# Designing a minibinder for a Roadblock/LAMTOR2 domain protein

The surface covered by the binder had a hydrophobic helical centre, with acidic residues and a loop on one side and arginines on the other. It belonged to a Roadblock/LAMTOR2 domain-containing protein from Methylomagnum ishizawai.

Target sequence: MHTQPLSDILSQLNTASSDIAASAIVSEDGLAITLAGTPPLDFDQDEISAFSAALFHLGHRAMERFVGGDFERIMVKSRSGYLLAVPAAQDLILTALAKPEAALEPVFAEMGRAVHRIHAADTA

Starting minibinder, 69 residues: SEEETKKKAKELEKELEKILEENPQIAELFYEVFDWFREKYEGGEVSPRRYVLQLIALITIANFLIANQ

Here is the predicted structure of the unmutated complex.
Amino acid sequence: MHTQPLSDILSQLNTASSDIAASAIVSEDGLAITLAGTPPLDFDQDEISAFSAALFHLGHRAMERFVGGDFERIMVKSRSGYLLAVPAAQDLILTALAKPEAALEPVFAEMGRAVHRIHAADTA
Amino acid sequence: SEEETKKKAKELEKELEKILEENPQIAELFYEVFDWFREKYEGGEVSPRRYVLQLIALITIANFLIANQ
Repeated sequence: MHTQPLSDILSQLNTASSDIAASAIVSEDGLAITLAGTPPLDFDQDEISAFSAALFHLGHRAMERFVGGDFERIMVKSRSGYLLAVPAAQDLILTALAKPEAALEPVFAEMGRAVHRIHAADTA
Repeated sequence: SEEETKKKAKELEKELEKILEENPQIAELFYEVFDWFREKYEGGEVSPRRYVLQLIALITIANFLIANQ
């Protein structure tokens, strides 16, 4: 079975959604596995990857503790955009920086398709 | 240097511990993640630099939550 490179998966995601400025596949430890796109601000890619993973883990554990149910995603909104994170595989997180005017339902749909492709690549 | 990074990590650990001691409402949740990061760092699975970034992330998020109370 041949799987596409993770970088191609992110390129497909960013092409399919014009509202995504940048995306990353990040390990649960906050290591950036691959990155795509141009973030709106200068950043150290290691810093935002570690931040996204920490936020993801805090949100996941908080929802399990206070709400229950299957964890779906993290969404943090500011006036300048969104930070989005979803589980991509057992030990991978798919993150995206989206524009402030983004229609999130289509963005989440495209992220879900990317997660499916990541699963196919991870299970090979 | 790696020695300076390890010293920075110890300073950040103490800073985070103080924040959580002063804010018990978030302490249990944050310690679950903090302890997990620390265990991997002490076990050699995570570099000192990545651990510093993890600690900075936790401190940043904690301060944001506290400021919005």

The binder's helix 3 lay across the target's Phe51, Ala54, Leu55 and Leu58 and reached its acidic Asp44, Asp46 and Glu47. Helix 2 ran from the target's Arg65 and Arg61, past His57, to Glu28 and Asp29 in the loop. All structures and changes in binding described here were computed, not measured.

## 1. E32D+R50A+A57S+L58A

This variant gave a large loss in predicted affinity relative to the starting design. Originally, binder Glu32 formed a salt bridge with target Arg61, while binder Arg50, Ala57 and Leu58 touched target Leu31, Phe51 and Leu58, respectively. The variant could not be placed reliably, so lost packing was only a plausible cause.

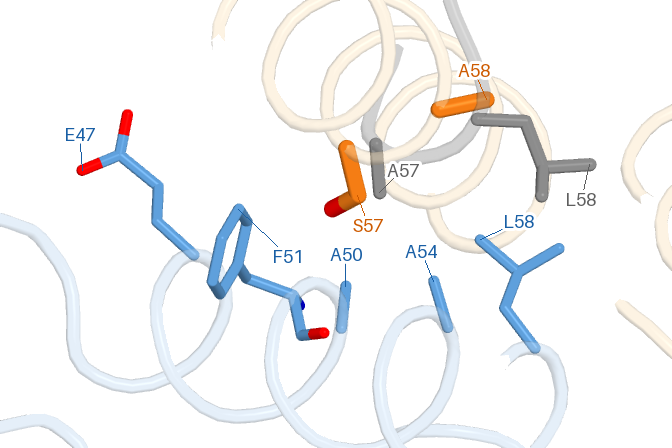
A57S and L58A near target Phe51, Ala54 and Leu58, with old side chains gray, new ones orange and target residues blue. Here and below, any dashes link polar atoms that lie close in one sampled model; some don't hold up in repeat predictions, and the text doesn't count them.

## 2. L29F+F30N+E32R+A57G

Together, these edits were expected to bind far less tightly than the running best. Binder Leu29 and Phe30 had covered target Leu58, and no dependable complex emerged after the change. A polar asparagine may have suited that patch poorly, and the new arginine may have repelled target Arg61.

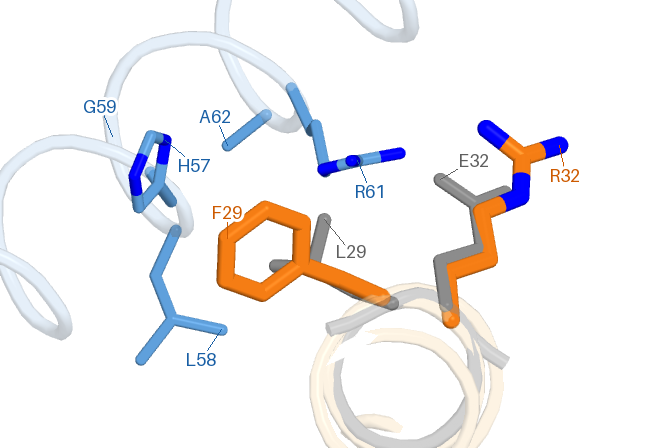
L29F and E32R, laid onto the earlier design's pose, near target Leu58, Arg61 and Ala62.

## 3. E28L+L29I+E45A+R49K

According to the prediction, these edits made the binder better at holding the target, and the design became the running best. Binder Ile29 kept leucine's contacts with target Leu58, Arg61 and Ala62 and added Arg65 and Phe66. Binder Leu28 still lay against target Arg65, without glutamate's salt bridge.

Binder Lys49 only grazed target Asp46, where arginine had paired with both Asp44 and Asp46, and binder position 45 made no lasting contact either way. Wider nonpolar packing may have outweighed the lost charge pairs, though no edit was isolated.

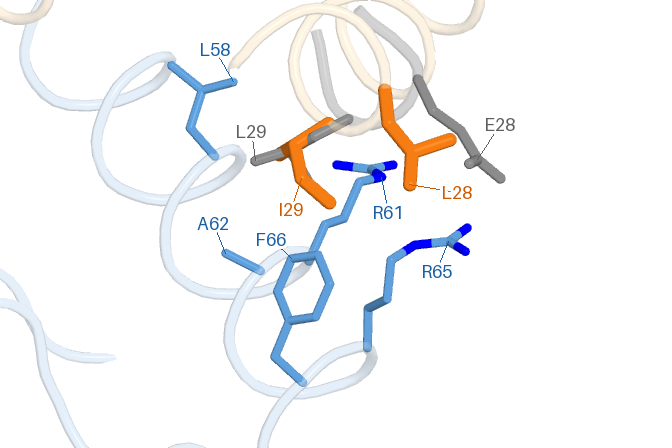
L29I and E28L beside target Leu58, Arg61, Arg65 and Phe66.

## 4. E32G+F37N+V46I+L58M

Swapping in these residues left a much weaker predicted binder. In the running best, binder Phe37 rested on target Ala54 and His57, and binder Glu32 paired with target Arg65. The variant's position was uncertain, but losing an aromatic ring and putting flexible glycine into helix 2 could both have hurt.

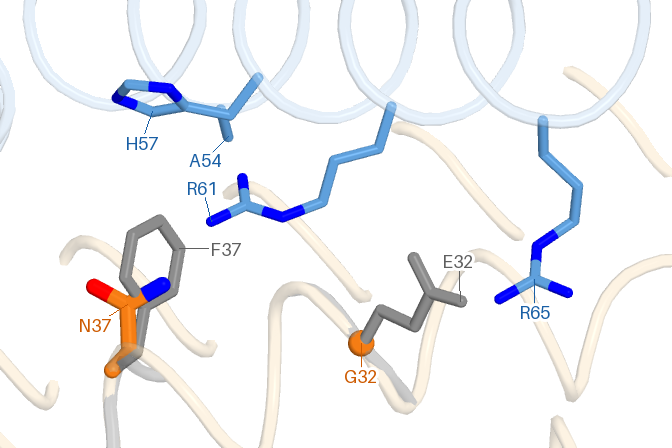
F37N and E32G, overlaid on the earlier design's pose, near target Ala54, His57 and Arg65.

## 5. E32N+W36M+K40R+L53F

This design showed a loss in predicted affinity. Binder Asn32 traded a salt bridge to target Arg65 for a hydrogen bond and packing with Arg61. Binder Met36 and Arg40 kept target His57 and Asp29, respectively, but both lost target Glu28. Binder Phe53 touched target Asp46 and Glu47 as leucine had. A looser hold on the edges of the site was one possible explanation.

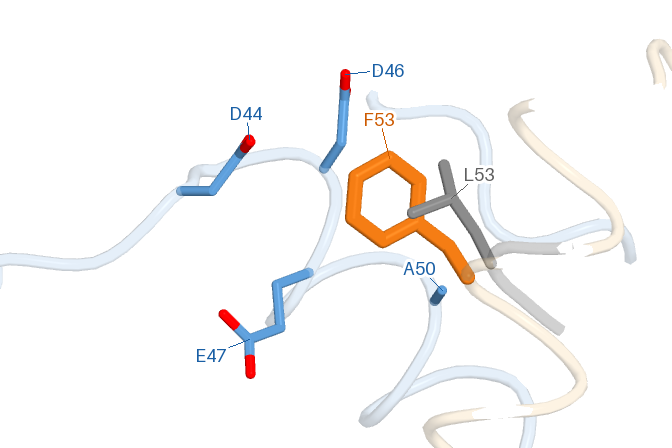
L53F beside target Asp44, Asp46 and Glu47.

## 6. L28R+F30Y+E32Q+L53F

As a group, these edits were predicted to bind much less tightly than the running best. Binder Leu28 and Glu32 had both contacted target Arg65. Adding a positive charge there while removing a negative one may have caused repulsion, although the modelled complex was too uncertain to show it.

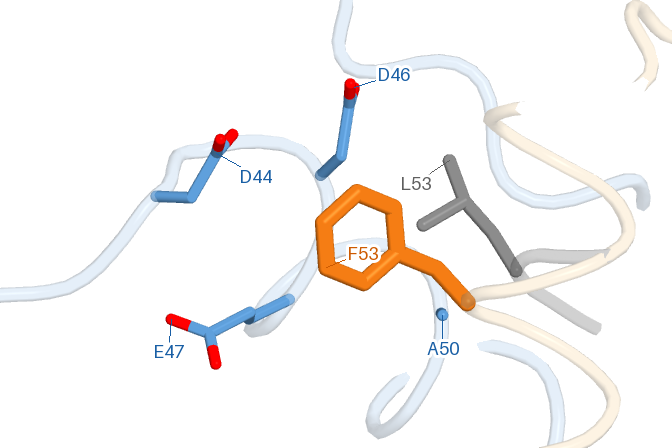
L53F with target Asp46, Glu47 and Ala50.

## 7. L28W

The prediction made the binder far worse at holding the target with L28W. Tryptophan kept leucine's contact with target Arg65 and added Phe66, but binder Ile29 lost its contact with that arginine. The large ring may have crowded its neighbour, so that touching more of the target came with a poorer fit.

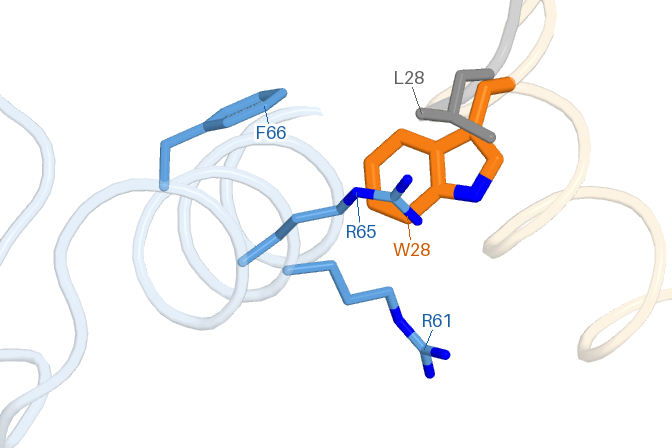
L28W beside target Arg61, Arg65 and Phe66.

## 8. I29L+E32D+V33T+L53Y

Introducing these edits left a far weaker binder in the prediction. Binder Leu29 lost target Leu58, Arg65 and Phe66, and binder Thr33 kept target Leu58 but lost His57 and Arg61. Binder Trp36 also slipped off target Glu28. Binder Asp32 preserved the salt bridge to target Arg65, and binder Tyr53 gained a hydrogen bond to target Asp44, but these apparently could not offset thinner packing along helix 2.

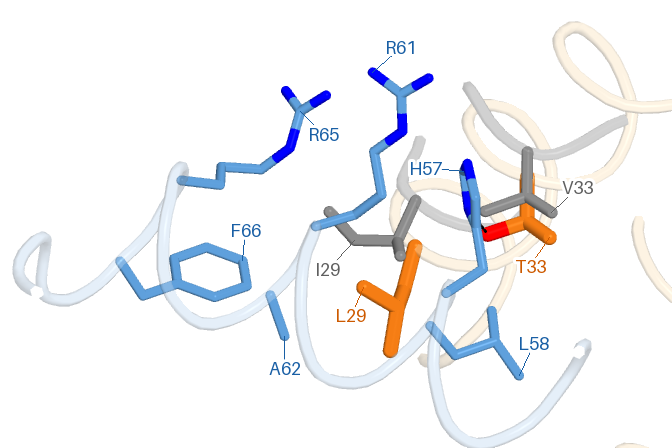
I29L and V33T facing target His57, Leu58, Arg65 and Phe66.

## 9. F30L+K40R+R50N+L58I

Predicted affinity fell sharply with this variant. Binder Leu30 and Arg40 kept their predecessors' partners, and binder Asn50 hydrogen-bonded to the backbone of target Asp29. However, binder Ile58 only brushed target Ala54, and both it and binder Ile61 lost target Leu58. Uncovering that central leucine may have been the cost.

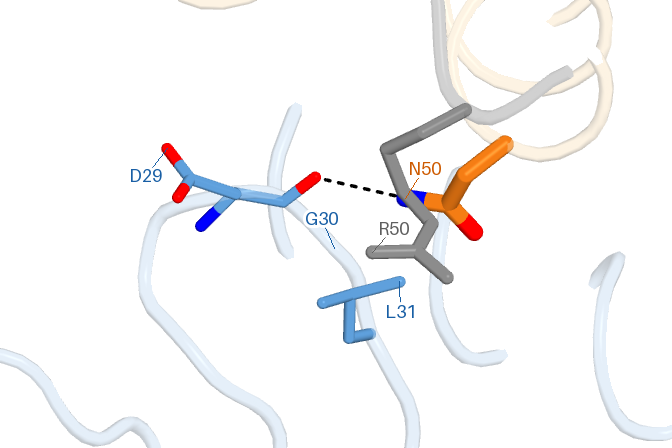
R50N beside target Asp29, Gly30 and Leu31.

## 10. I61F

Taken alone, I61F was expected to bind far less tightly than the running best. Phenylalanine touched target Phe51, Ala54, Leu55 and Leu58 just as isoleucine had, so the contacts did not explain the loss. A rigid ring may have fitted this patch less well.

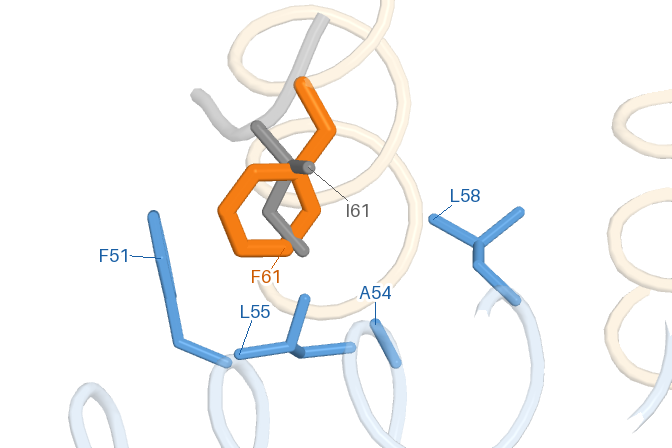
I61F against target Phe51, Ala54, Leu55 and Leu58.

## 11. Q54L

According to the prediction, Q54L improved the binder's hold, and it was carried into the running best. Glutamine had hydrogen-bonded to the backbone of target Asp29, whereas leucine packed against Asp29 and Ala50. Binder Trp36 gained contact with target Asp29, and binder Leu58 with target Ala54, although binder Lys40 lost its salt bridges to target Glu28 and Asp29.

A polar group must shed water to enter an interface, and a hydrogen bond does not always repay that cost. This may be why a similarly sized nonpolar side chain did better.

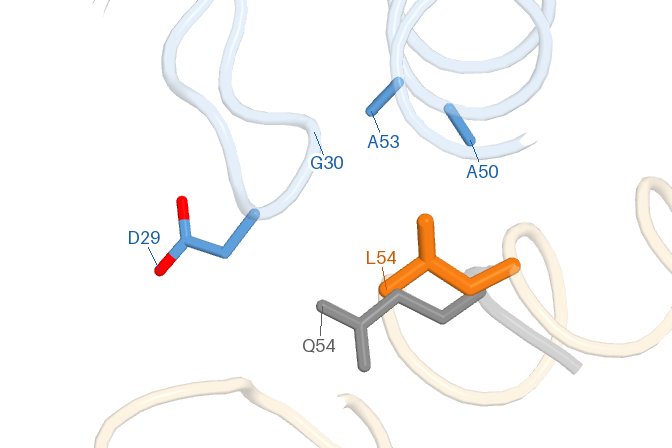
Q54L near target Asp29, Gly30, Ala50 and Ala53.

## 12. I29V+V46I+R50I+L54Y

Swapping in these residues greatly weakened predicted binding. Binder Val29 retained only target Arg61. Binder Ile46 scarcely reached target Asp29, and binder Ile50 gave up arginine's salt bridge to it. Binder Tyr54 hydrogen-bonded to the backbone of target Asp29 and Gly30, yet binder Leu58 and Ile61 both lost target Ala54. The new bonds seemingly failed to make up for lost packing.

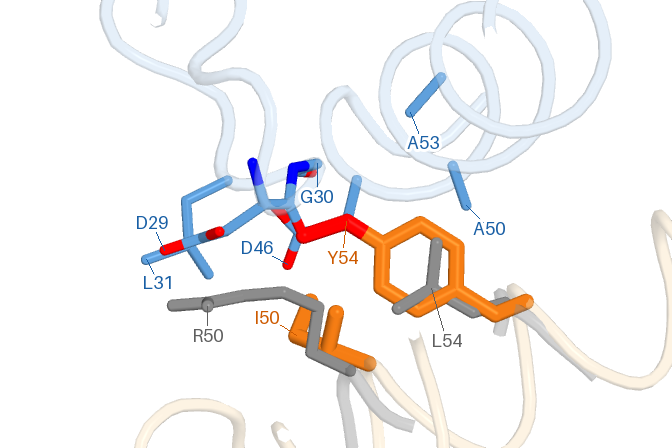
L54Y and R50I beside target Asp29, Gly30, Leu31 and Ala50.

## 13. L28E+F30Y+E32L+I61L

This combination brought a loss in predicted affinity. Binder Glu28 regained its salt bridge with target Arg65, and binder Leu32 settled against target Arg61. Binder Tyr30 and Leu61 kept the same partners as before. Binder Ile29 lost target Leu58, a possible cause among contacts that otherwise explained little.

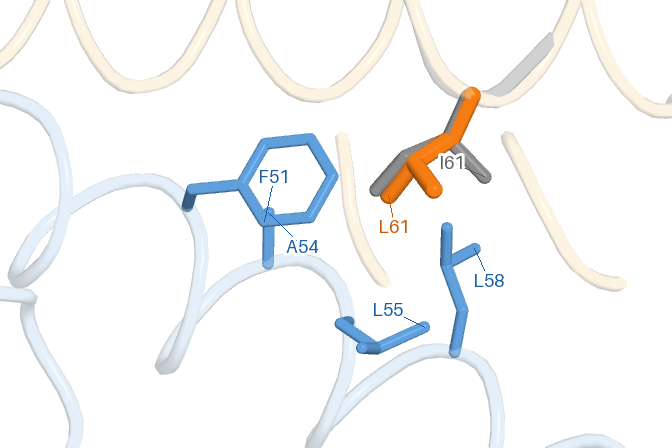
I61L against target Phe51, Ala54, Leu55 and Leu58.

## 14. R50W

On its own, R50W was predicted to bind much less tightly than the running best. Tryptophan kept contact with target Gly30 and Leu31 and added Asp46, while binder Thr60 gained target Phe51. Arginine's salt bridge to target Asp29 disappeared, suggesting that this acidic region suited a flexible positive side chain better than a bulky neutral one.

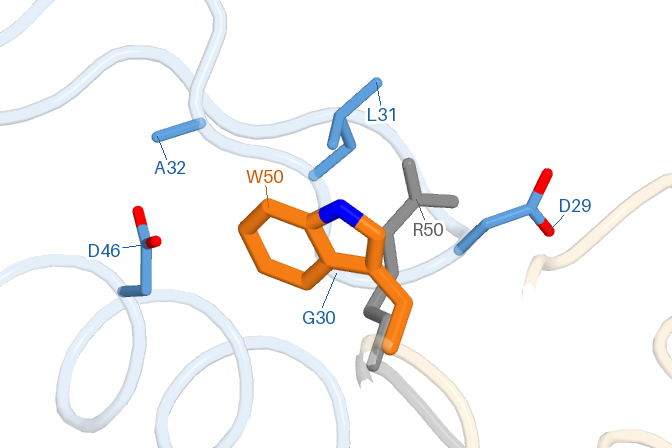
R50W near target Asp29, Gly30, Leu31 and Asp46.

## 15. F34M+W36F+K49R+I56T

In the prediction, these edits made the binder better at holding the target, giving a new running best. Binder Lys49 had paired only with target Asp46; the restored arginine bridged both Asp44 and Asp46, as its broad charged group allows. Binder Phe36 kept tryptophan's contacts with target Glu28 and His57 but not Asp29.

Binder positions 34 and 56 had no persistent target contact before or after. The added salt bridge was a plausible contributor, but the gain belonged to the edits jointly.

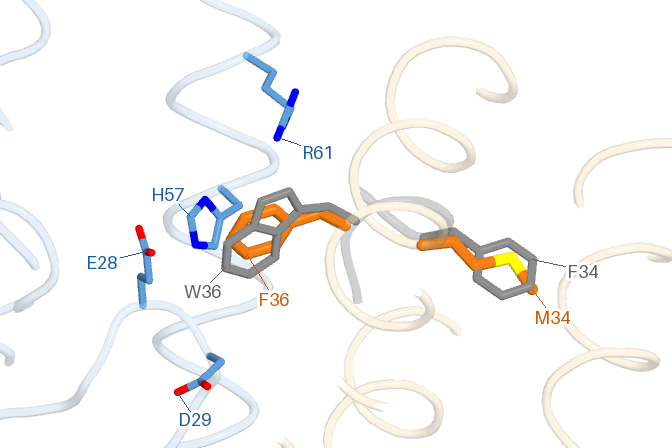
W36F and F34M, shown with target Glu28, Asp29, His57 and Arg61.

## 16. V33F

Swapping in V33F left a far weaker predicted binder. Valine had nestled against target His57 and Leu58, and with phenylalanine no trustworthy arrangement was found. There was probably too little room for the ring.

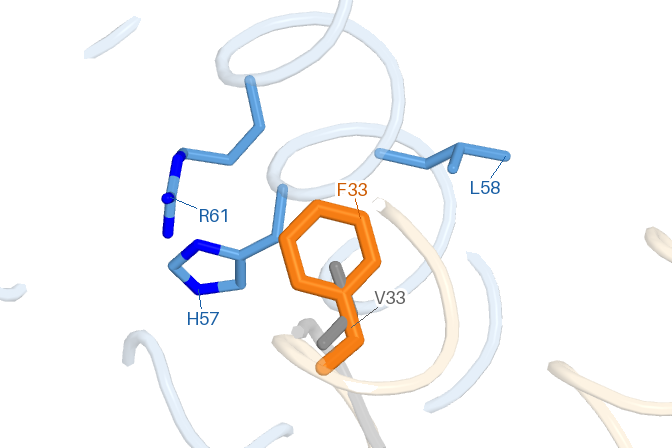
V33F near target His57, Leu58 and Arg61.

## 17. V33E+F36Y+V46R+A57I

This variant produced a large drop in predicted affinity. Binder Val33 had touched target His57 and Leu58, and binder Ala57 had touched target Phe51. The new contacts could not be assigned reliably, but charge at the first site and bulk at the second may have disrupted the hydrophobic centre.

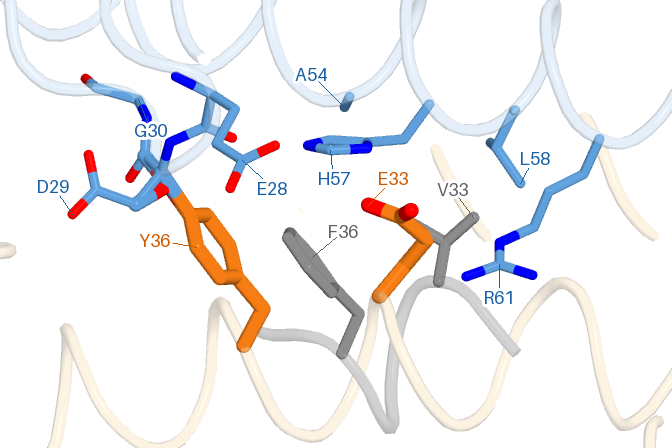
V33E and F36Y near target Glu28, Asp29, His57 and Leu58.

## 18. A57E

Taken alone, A57E was expected to bind less tightly than the running best. Glutamate kept alanine's contact with target Phe51 and added Ala50, but brought its negative charge close to target Glu47. Binder Arg50 also lost a hydrogen bond to the backbone of target Asp29. Both repulsion and size could have contributed.

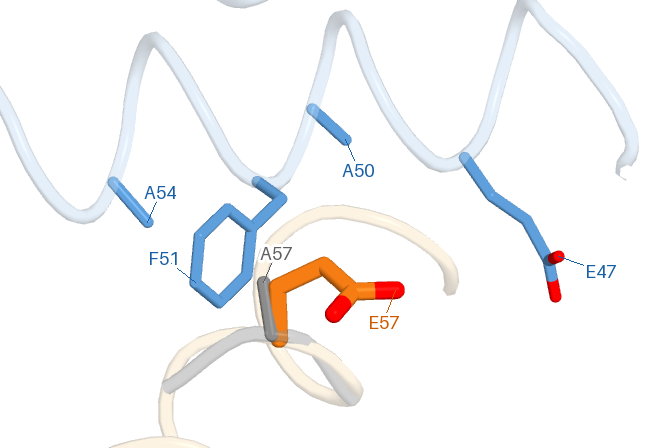
A57E beside target Glu47, Ala50 and Phe51.

## 19. A57I

According to the prediction, A57I made the binder much worse at holding the target. Isoleucine also touched target Ala50 and Phe51, but binder Arg50 lost its hydrogen bond to target Asp29, binder Leu54 lost its packing there, and binder Leu58 lost target Ala54. Since an uncharged replacement also hurt, bulk at binder position 57 probably wedged helix 3 away from the surface.

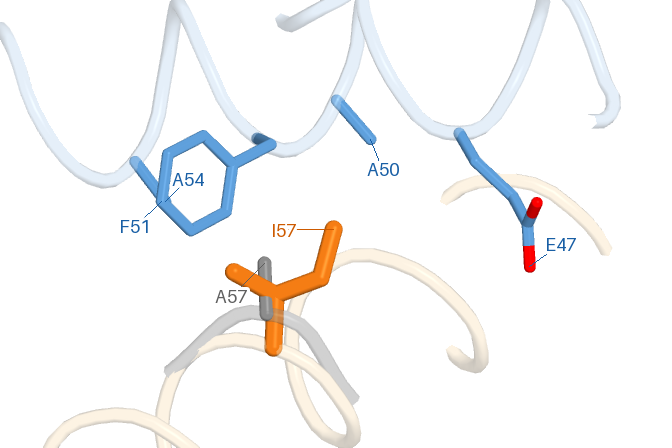
A57I beside target Ala50, Phe51 and Ala54.

## The final design and what the target wanted

Design 15 was the overall best, with predicted binding far better than at the start. It carried E28L+L29I+F34M+W36F+E45A+Q54L+I56T, with binder position 49 back at arginine.

Final sequence: SEEETKKKAKELEKELEKILEENPQIALIFYEVMDFFREKYEGGAVSPRRYVLLLTALITIANFLIANQ

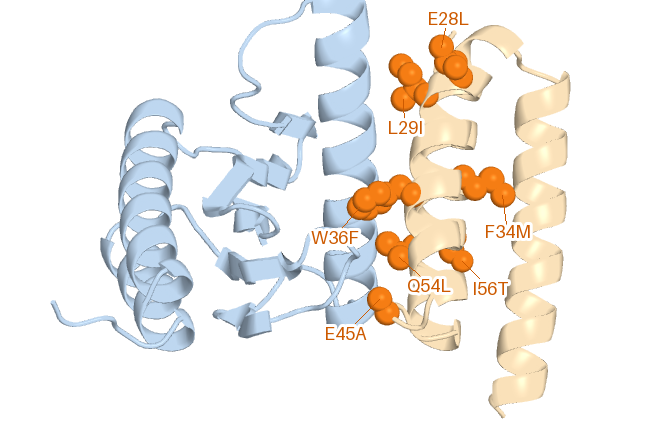
The final complex, with the target pale blue, the binder pale orange and side chains that differ from the start as orange spheres.

The predictions favored closely fitting nonpolar side chains over the target's centre. On helix 2, binder Ile29, Phe30 and Val33 covered target Leu58, with Ile29 extending to target Arg65 and Phe66, while binder Phe36 and Phe37 met target His57. On helix 3, single edits supported binder Leu54 against target Asp29 and Ala50, a small Ala57 against target Phe51, and an aliphatic Ile61 over the hydrophobic patch.

At the acidic edge, the predictions favored binder Arg50 beside target Asp29 and, less certainly, binder Arg49 beside target Asp44 and Asp46. They disfavored large rings at binder positions 28, 33, 50 and 61, and bulk or negative charge at position 57. Added contacts tended not to help predicted binding when neighbouring residues lost their packing in exchange.